# Mutating an antibody Fv against a CopY family regulator

The target is a CopY family transcriptional regulator from Actinomycetota, or possibly one domain of it.

Target sequence: MTNAKDERRPAGELEAGVLAVLWAAGTPLTPAEVQAALPHDPARTTVTTTLARLHDKGIAGRRRQGRGYAYFPVQDAPGLTALRMHSELERDADRETVLARFVAHLSPDDERLLRDLLDAEEQ

Starting antibody Fv: VH: EVQLVQSGAEVKKPGSSVKVSCKASGGTITKYIVSWVRQAPGQGLEWMGVIVAFSGVTNYAQKFQGRVTITADESTSTAYMELSSLRSEDTAVYYCARSGDGTFVWAYWGQGTLVTVSS VL: NFMLTQPHSVSESPGKTVTISCTRSSGSIGSHDVQWYQQRPGSAPTTVIYEDSKRLSGVPDRFSGSIDSSSNSASLTISGLKTEDEADYYCQSFDIVHMEIVFGGGTKLTVL

Modelled complex:
């Protein structure tokens, strides 16, 4: 049984746990297998949704297995770099300042690229 | 090319501990997983555990749970395996292995470290 | 835990073909990827096959891996045997129940 403080953990903690399981297994895993390896017994649908989101972000890959998918962490250089950037951002309590400083140091080309990518994410 | 260079052979007494190092030369461990495998004389391979170097997440074989500690130092590109409460049956060659790019494949293996436990 | 059972030893003449089996005692061999490792005497292991049948870069194409669901086994096949192929060979899979890597007991290949 979790205490009340644990239930107020930041958003994305399940996502980090799922990634940790994928990396530690050293082999592609189905959502059911990931669920079984996670603490706190999350719902299967929650695990499946989290894996699908990681895949859509390019952080997890997948391959067909049976009637569904087995998932694995993306290990290409851009994917690992993106994961490290995300981890560094999560270490700092003042996310807003960190993001503001990051944006302020972007080259003009990178600023335009980032804006285009964020605009593409909106409808 | 990446090489994993392990620390030298050790002779230990029962009940003591050993800490084996595994340094990546010509590369890094930061973005990779490092696994530890041992082989007793005349025996097969036995998996001990793994570390995800950039996050510090570990996973240990149940047989070694409570006796093994795997760590990583990103600044020196070195992984460590510490085995405590040594017994004569812990006499083995201890290997580290690192994953490759874009795969879980253990693409690089260290040369092995002989640990001898004798009274 | 399940076990991966390999023959203790196999032998064959140069130029011939040998197959080393790796049988899973419980659960499906197809549930997780099978890897194969080669260990020459006095040397560290090296990876030859990963993801059931893929060769690591630099491994000759005479090495192949396969899965047989009906016998619940994986196989390493080495054609055109050379004396340099004389080594111990280990299969490996994954135990999801215990979150552990499992090795087969190993097979000594002798090239006569």
């Amino acid at each position: 049984m979790t205490n009340a403080k644990d239930e107020r953990r930041p958003a994305g903690e399940l996502e980090a746990g799922v990634l940790a399981v994928l990396w530690a297994a050293g082999t592609p895993l189905t959502p059911a297998e990931v669920q079984a390896a996670l603490p706190h017994d999350p719902a299967r649908t929650t695990v499946t949704t989290t894996l699908a989101r990681l895949h859509d972000k390019g952080i997890a890959g997948r391959r067909r297995q049976g009637r569904g998918y087995a998932y694995f962490p993306v290990q290409d250089a851009p994917g690992l770099t993106a994961l490290r950037m995300h981890s560094e951002l999560e270490r700092d309590a003042d996310r807003e300042t960190v993001l503001a400083r990051f944006v302020a140091h972007l080259s003009p080309d990178d600023e335009r690229l980032l804006r285009d990518l964020l605009d593409a994410e909106e409808q | 090319e990446v090489q994993l260079v392990q620390s030298g052979a050790e002779v230990k007494k029962p009940g003591s501990s050993v800490k084996v190092s595994c340094k990546a030369s010509g590369g890094t461990i930061t973005k990779y997983i490092v696994s530890w495998v041992r082989q007793a004389p005349g025996q097969g391979l036995e998996w001990m555990g793994v570390i995800v170097a950039f996050s510090g997440v570990t996973n240990y074989a149940q047989k070694f749970q409570g006796r093994v500690t795997i760590t990583a130092d990103e600044s020196t590109s070195t992984a460590y395996m510490e085995l405590s409460s040594l017994r004569s049956e812990d006499t083995a060659v201890y290997y580290c292995a690192r994953s490759g790019d874009g795969t879980f494949v253990w693409a690089y293996w260290g040369q092995g470290t002989l640990v001898t436990v004798s009274s | 835990n399940f076990m991966l059972t390999q023959p203790h030893s196999v032998s064959e003449s140069p130029g011939k073909t040998v197959t080393i089996s790796c049988t899973r005692s419980s659960g499906s061999i197809g549930s997780h990827d099978v890897q194969w490792y080669q260990q020459r005497p006095g040397s560290a292991p090296t990876t030859v096959i990963y993801e059931d049948s893929k060769r690591l870069s630099g491994v000759p194409d005479r090495f192949s891996g396969s899965i047989d669901s009906s016998s619940n086994s994986a196989s390493l096949t080495i054609s055109g045997l050379k004396t340099e192929d004389e080594a111990d060979y280990y299969c490996q899979s994954f135990d999801i129940v215990h979150m552990e890597i499992v090795f087969g007991g190993g097979t000594k290949l002798t090239v006569l």

Antibody residues carry the prefix H: (heavy chain) or L: (light chain), and target residues carry none. Numbering runs sequentially along each chain. All structures and outcomes come from a computational model of the interface, and none is measured in the laboratory.

The site includes a helix bearing Trp23, Ala24 and Ala25, the loop that follows through Thr27, and helical Glu33 and Ala37. Strands contribute Arg63 and Pro73, loops add Gln65 and Gln75, and another helix presents Leu80, Leu83 and Arg84. Broadly, the heavy chain faces Trp23, Gln75 and the Leu80 helix, while the light chain faces Ala25, Glu33 and Arg63.

Each step mutates the best design so far, called the reference, and is compared with it. Only mutations that improve on the reference are carried forward.

## Step 1. H:Asn59Leu

The CDR-H2 mutation H:Asn59Leu gives a predicted loss of affinity. The asparagine only grazes Ala24, and the leucine variant has no reliable pose. A polar group may suit this edge of the interface better, but so faint a contact does not explain the result.

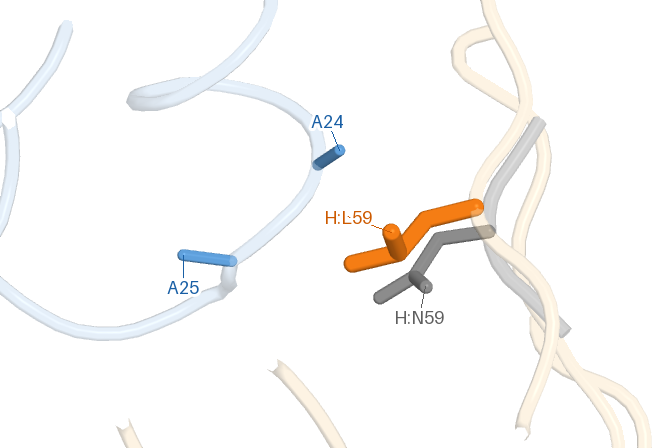
H:Asn59Leu beside Ala24 and Ala25, with the old side chain in gray, the new one in orange and target residues in blue. In every panel, a dashed line is a polar contact in that particular model; a bond that most other predictions lack is treated as absent in the text.

## Step 2. L:Phe94Ile

With L:Phe94Ile in CDR-L3, the Fv is predicted to bind more weakly. The phenylalanine rests on Ala25 and Thr27, where helix gives way to loop. The mutant's placement is uncertain, but a shorter, branched side chain probably cannot cover this surface as the flat ring does.

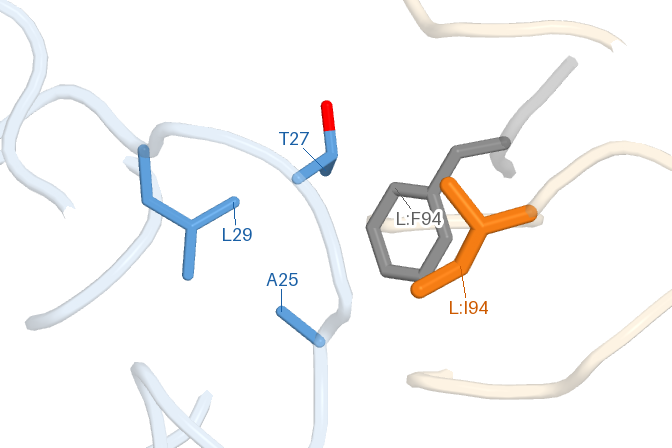
L:Phe94Ile with target Ala25, Thr27 and Leu29.

## Step 3. H:Gly102Lys/L:Phe94Leu

Combining H:Gly102Lys/L:Phe94Leu produces a large predicted loss. In the reference, H:Gly102 of CDR-H3 hydrogen-bonds to Gln75, main chain to main chain. Lysine may crowd that close approach, while leucine removes the ring lying on Ala25 and Thr27. The new pose is unreliable, and the two effects cannot be separated.

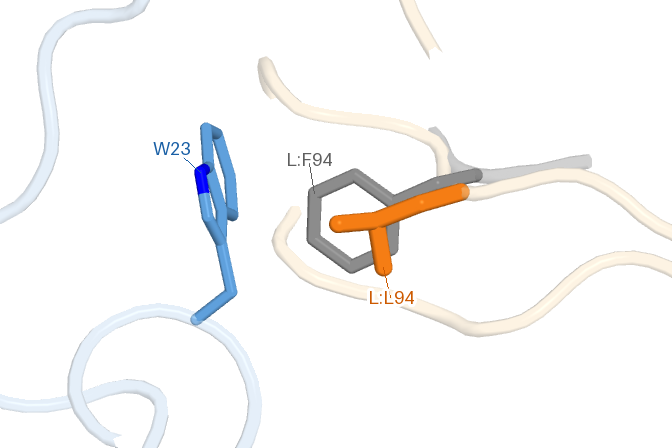
L:Phe94Leu near target Trp23, with the old binder superimposed on the new pose.

## Step 4. H:Asp101Tyr

After H:Asp101Tyr in CDR-H3, predicted affinity is lower. The aspartate makes only a marginal contact with Gln75, and no dependable contacts can be assigned to the tyrosine. A bulky ring might disturb the loop, although the contacts leave the cause open.

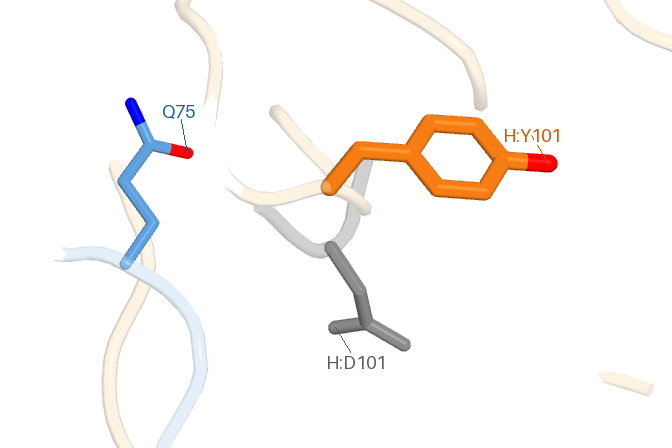
H:Asp101Tyr next to target Gln75.

## Step 5. H:Phe104Glu/L:Met99Ile

The double mutant H:Phe104Glu/L:Met99Ile is predicted to bind much more weakly. H:Phe104 in CDR-H3 lies against Gly26, Thr27 and Pro73, and L:Met99 in CDR-L3 covers Ala24, Ala25 and Ala37. Burying a charge on the first patch could be costly, as could fitting a branched side chain against the second. No trustworthy pose emerges to test either idea.

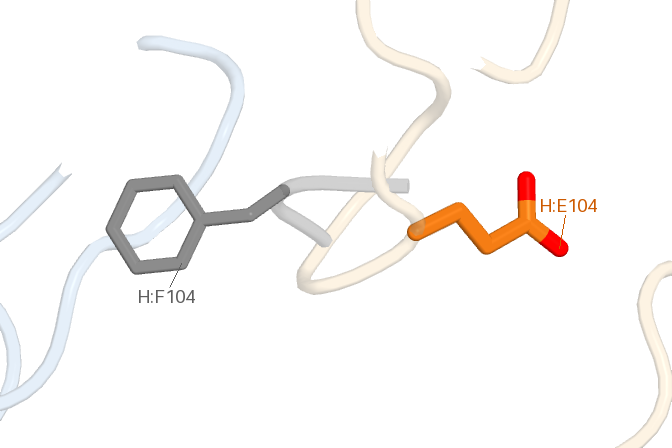
H:Phe104Glu, with the old binder overlaid on the new pose and no target residue near enough to draw.

## Step 6. H:Val57Ile

H:Val57Ile, in CDR-H2, lowers predicted affinity. The valine sits against Ala20 on the helix face, and isoleucine is larger by only a methylene group. The mutant complex is too uncertain to inspect, but the result suggests that there is little spare room here.

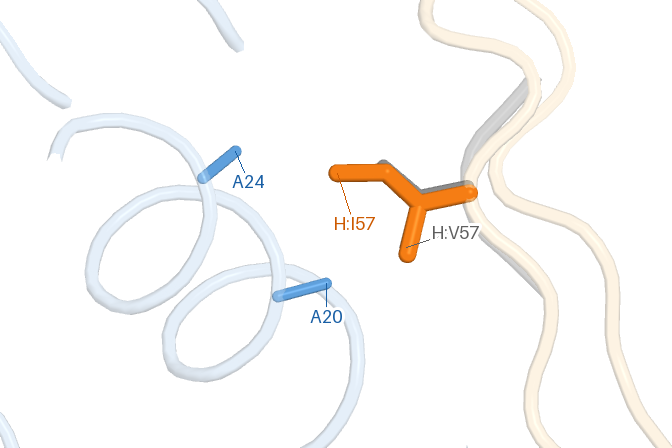
H:Val57Ile with target Ala20 and Ala24, the old binder being fitted onto the new pose.

## Step 7. L:His32Gln

The CDR-L1 mutation L:His32Gln brings a large predicted loss. Histidine both leans on Thr27 and hydrogen-bonds to Glu33. Glutamine can also donate a hydrogen bond, yet this variant has no well-defined pose. The rigid ring plausibly supplies packing and bond geometry together in a way that a flexible amide does not.

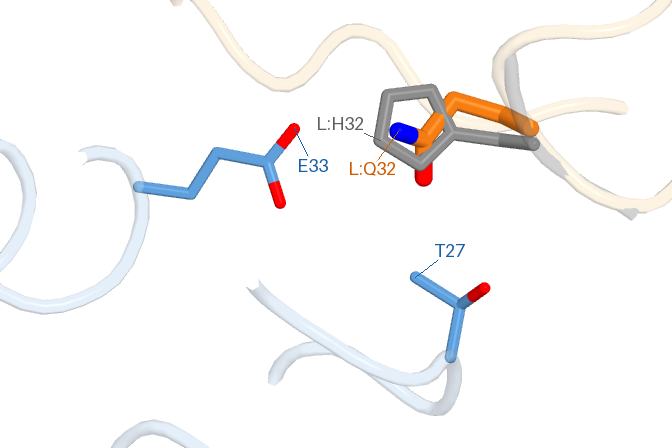
L:His32Gln with target Thr27 and Glu33, showing the old binder overlaid on the new pose.

## Step 8. L:Ile96Ala/L:Met99Leu

With L:Ile96Ala/L:Met99Leu, both in CDR-L3, the Fv is predicted to bind more weakly. Alanine removes most of the side chain that touches Glu33, and leucine shortens the reach toward Ala24, Ala25 and Ala37. Reduced packing is a reasonable inference, though the pose is doubtful and this step isolates neither mutation.

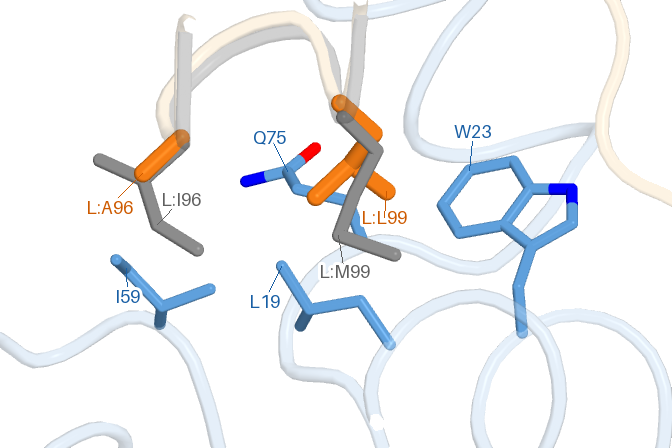
L:Ile96Ala/L:Met99Leu with target Leu19, Trp23, Ile59 and Gln75, the old binder being superimposed on the new pose.

## Step 9. H:Phe104Tyr/L:Met99Leu

For H:Phe104Tyr/L:Met99Leu, predicted affinity is lower. Tyrosine adds a hydroxyl to the ring that meets Gly26, Thr27 and Pro73, where it may lack room or a partner. Leucine meanwhile replaces the methionine over the alanine patch. The mutant cannot be placed with confidence, and either change could contribute.

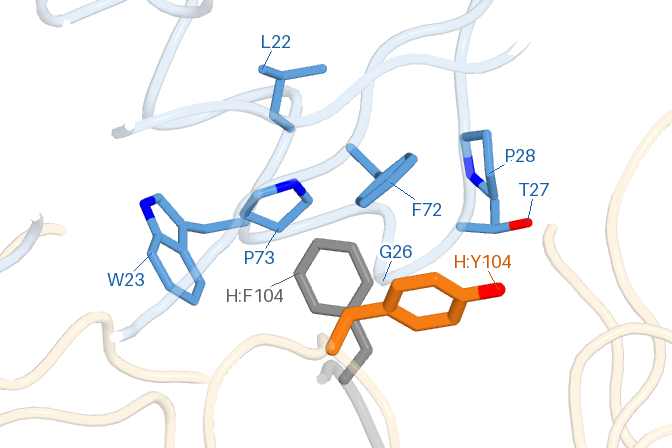
H:Phe104Tyr among target residues including Trp23, Gly26, Thr27, Phe72 and Pro73.

## Step 10. H:Val52Met/H:Gly102Tyr

The pair H:Val52Met/H:Gly102Tyr gives a large predicted loss. Both mutations enlarge residues already close to the target: H:Val52 in CDR-H2 touches Trp23, and H:Gly102 bonds to the Gln75 backbone. No credible pose results, and crowding at either position is possible. Step 3 also replaces this glycine, but likewise alongside another mutation.

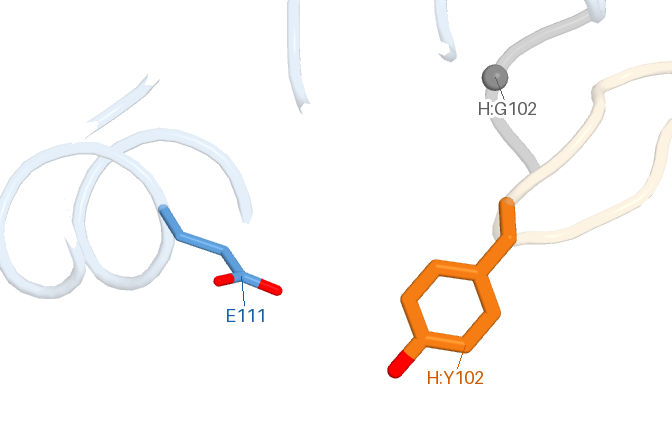
H:Gly102Tyr near target Glu111, with the old binder fitted onto the new pose.

## Step 11. L:Ile101Arg

With L:Ile101Arg in CDR-L3, the Fv is predicted to bind more tightly. Isoleucine has no consistent contact with the target, whereas arginine hydrogen-bonds to the backbone of Ala25 and Gly26. Carbonyl groups exposed at the end of a helix suit a long, positively charged donor, which probably explains the gain.

Elsewhere, H:Phe104 gains contact with Trp23, and the bond between the H:Gly102 and Gln75 backbones is lost. This variant becomes the reference.

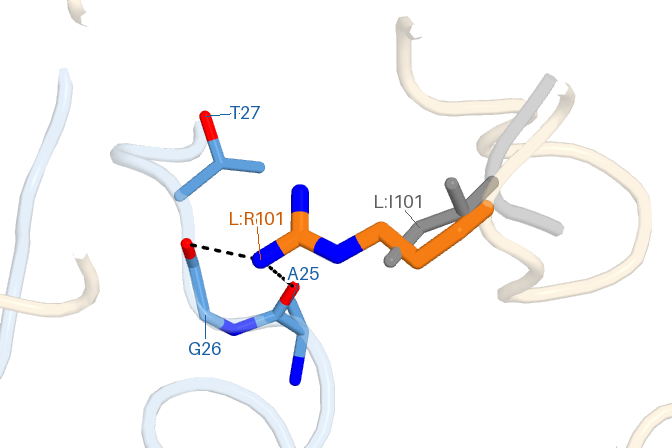
L:Ile101Arg with target Ala25, Gly26 and Thr27.

## Step 12. L:Asp33Gln

After L:Asp33Gln in CDR-L1, predicted affinity is much lower. The aspartate forms a salt bridge with Arg63, which neutral glutamine cannot reproduce. Although the mutant's contacts are uncertain, the size of the loss suggests that polarity alone is a poor substitute for this charge pair.

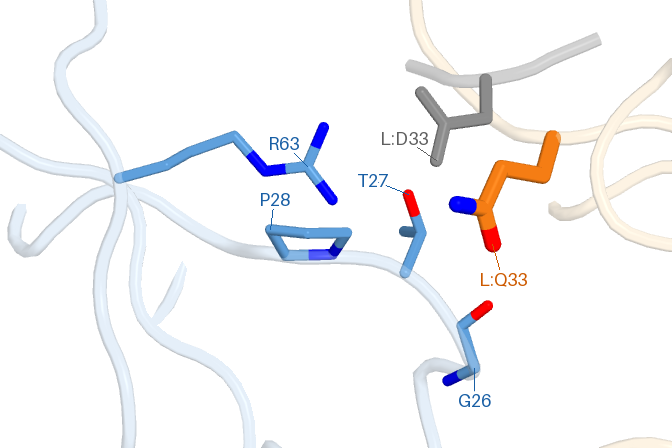
L:Asp33Gln with target Gly26, Thr27, Pro28 and Arg63.

## Step 13. H:Lys31Tyr

The CDR-H1 mutation H:Lys31Tyr yields a predicted gain. Lysine touches only Leu80. Tyrosine lies against both Ala77 and Leu80, hydrogen-bonds to Thr81 and makes a backbone hydrogen bond to Gln75. Its ring probably covers this partly nonpolar surface better.

Nearby, H:Tyr32 comes into contact with Gln75, and new backbone hydrogen bonds link H:Gly100 to Gln75 and H:Phe54 to Arg84, although H:Phe54 leaves Leu83. The mutation joins L:Ile101Arg in the reference.

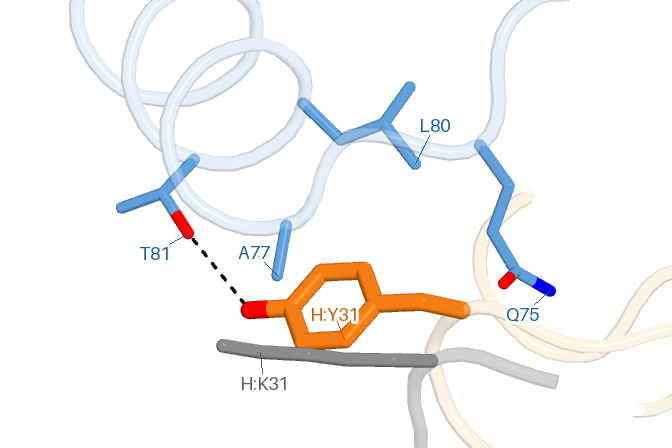
H:Lys31Tyr with target Gln75, Ala77, Leu80 and Thr81.

## Step 14. H:Phe104Asn

H:Phe104Asn leaves predicted affinity about the same. Asparagine keeps the contact with Gly26, gives up Thr27 and Pro73, and hydrogen-bonds to Gln75. Backbone bonds to Gln75 from H:Tyr31, H:Gly100 and H:Gly102 disappear, while H:Val57 meets Ala20 and Ala24 and H:Asn59 bonds to the Ala24 backbone. These exchanges appear to cancel, so the ring is dispensable in this background. The reference keeps phenylalanine.

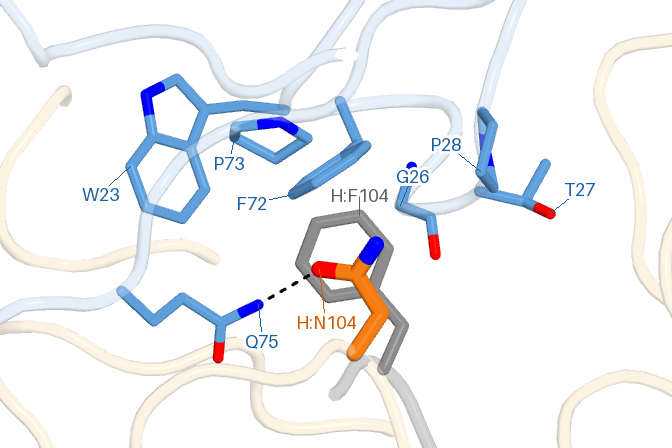
H:Phe104Asn among target residues including Gly26, Thr27, Pro73 and Gln75.

## Step 15. H:Phe54Val/H:Asp101Phe

The variant H:Phe54Val/H:Asp101Phe is predicted to bind far more weakly. In CDR-H2, H:Phe54 contacts Leu80 and Arg84, with a backbone hydrogen bond to the latter; valine touches Leu83 and Arg84 without that bond. The new H:Phe101 reaches Asp76 and Leu80, whereas aspartate merely brushes Gln75.

H:Phe104 gains Phe72 and L:Arg101 bonds to the Ala24 backbone, but H:Tyr32 and H:Gly100 lose their interactions with Gln75, and L:His32 its packing against Glu33. New contacts thus need not improve an interface. Neither mutation is isolated, though step 4 also disfavors an aromatic replacement for H:Asp101.

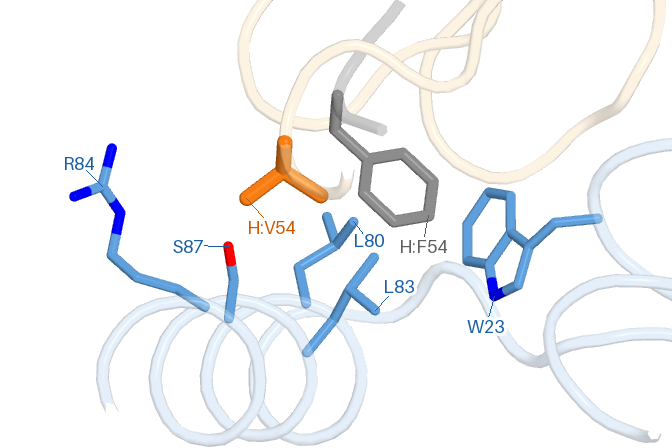
H:Phe54Val with target Trp23, Leu80, Leu83, Arg84 and Ser87.

## Step 16. H:Ser55Leu/L:Ile96Ser

With H:Ser55Leu/L:Ile96Ser, predicted affinity is higher. In CDR-H2, a serine with no persistent contact becomes a leucine that settles against Leu19 and Trp23. In CDR-L3, serine retains isoleucine's contact with Glu33 and adds a hydrogen bond to it. Each side chain seems better matched to its surroundings, one nonpolar and one polar, but the credit cannot be divided.

H:Tyr31 trades its interactions with Gln75, Ala77 and Thr81 for contact with Arg84, while H:Phe54 regains Leu83 and H:Val57 meets Ala20. Both mutations enter the reference.

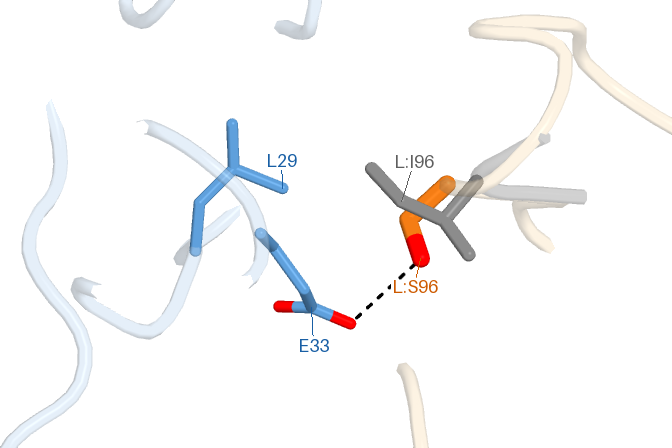
L:Ile96Ser with target Leu29 and Glu33.

## Step 17. L:Met99Leu

On its own, L:Met99Leu leaves predicted affinity essentially unchanged. Leucine holds Ala37 but loses Ala24 and Ala25, and H:Phe104 slips off Thr27. This tolerance hints that the partner mutations drive the losses in steps 8 and 9, although the background differs. The reference keeps methionine.

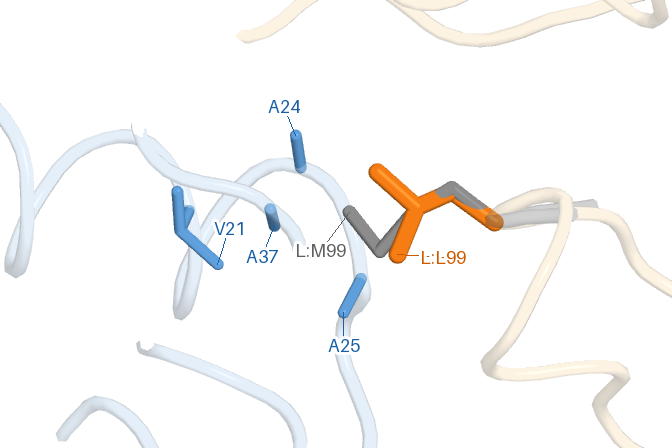
L:Met99Leu with target Val21, Ala24, Ala25 and Ala37.

## The resulting design

The best design is the reference from step 16, H:Lys31Tyr/H:Ser55Leu/L:Ile96Ser/L:Ile101Arg. It is predicted to bind far more tightly than the starting Fv, and its interface is modelled with confidence.

Final sequence: VH: EVQLVQSGAEVKKPGSSVKVSCKASGGTITYYIVSWVRQAPGQGLEWMGVIVAFLGVTNYAQKFQGRVTITADESTSTAYMELSSLRSEDTAVYYCARSGDGTFVWAYWGQGTLVTVSS VL: NFMLTQPHSVSESPGKTVTISCTRSSGSIGSHDVQWYQQRPGSAPTTVIYEDSKRLSGVPDRFSGSIDSSSNSASLTISGLKTEDEADYYCQSFDSVHMERVFGGGTKLTVL

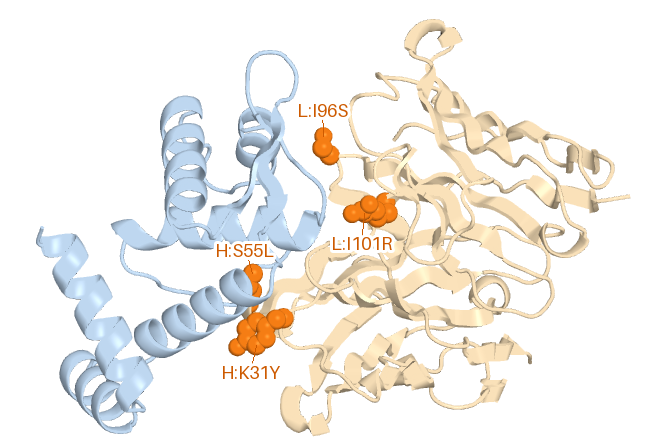
The whole final complex, with the target in pale blue, the binder in pale orange and side chains that differ from the start as orange spheres.

## What this target wants from a binder

On the heavy chain, the predictions favor nonpolar coverage of the target's helices. H:Ile33, H:Val52, H:Phe54 and H:Leu55 surround Trp23, with the leucine extending to Leu19 and the phenylalanine to Leu83. A compact H:Val57 suits Ala20, and aromatic H:Tyr31 covers Leu80 and Arg84. CDR-H3 holds Gln75 through backbone hydrogen bonds from H:Gly102 to H:Phe104.

On the light chain, they favor specific polar partners: acidic L:Asp33 for Arg63, the donors L:His32 and L:Ser96 for Glu33, and the long donor L:Arg101 for the backbone of Ala25 and Gly26. Beside these, aromatic L:Phe94 covers Ala25, Thr27 and Leu29. The evidence for L:Ser96 and H:Leu55 applies to them as a pair.

There is some latitude at H:Phe104, which accepts asparagine, and at L:Met99, which accepts leucine. The predictions argue against neutralizing L:Asp33, removing the rings of L:His32 or L:Phe94, enlarging H:Val57, or replacing H:Asn59 with leucine or H:Asp101 with an aromatic residue. On the less direct evidence of paired mutations, they also discourage added bulk at H:Val52 or H:Gly102, a smaller side chain at H:Phe54 and a negative charge at H:Phe104.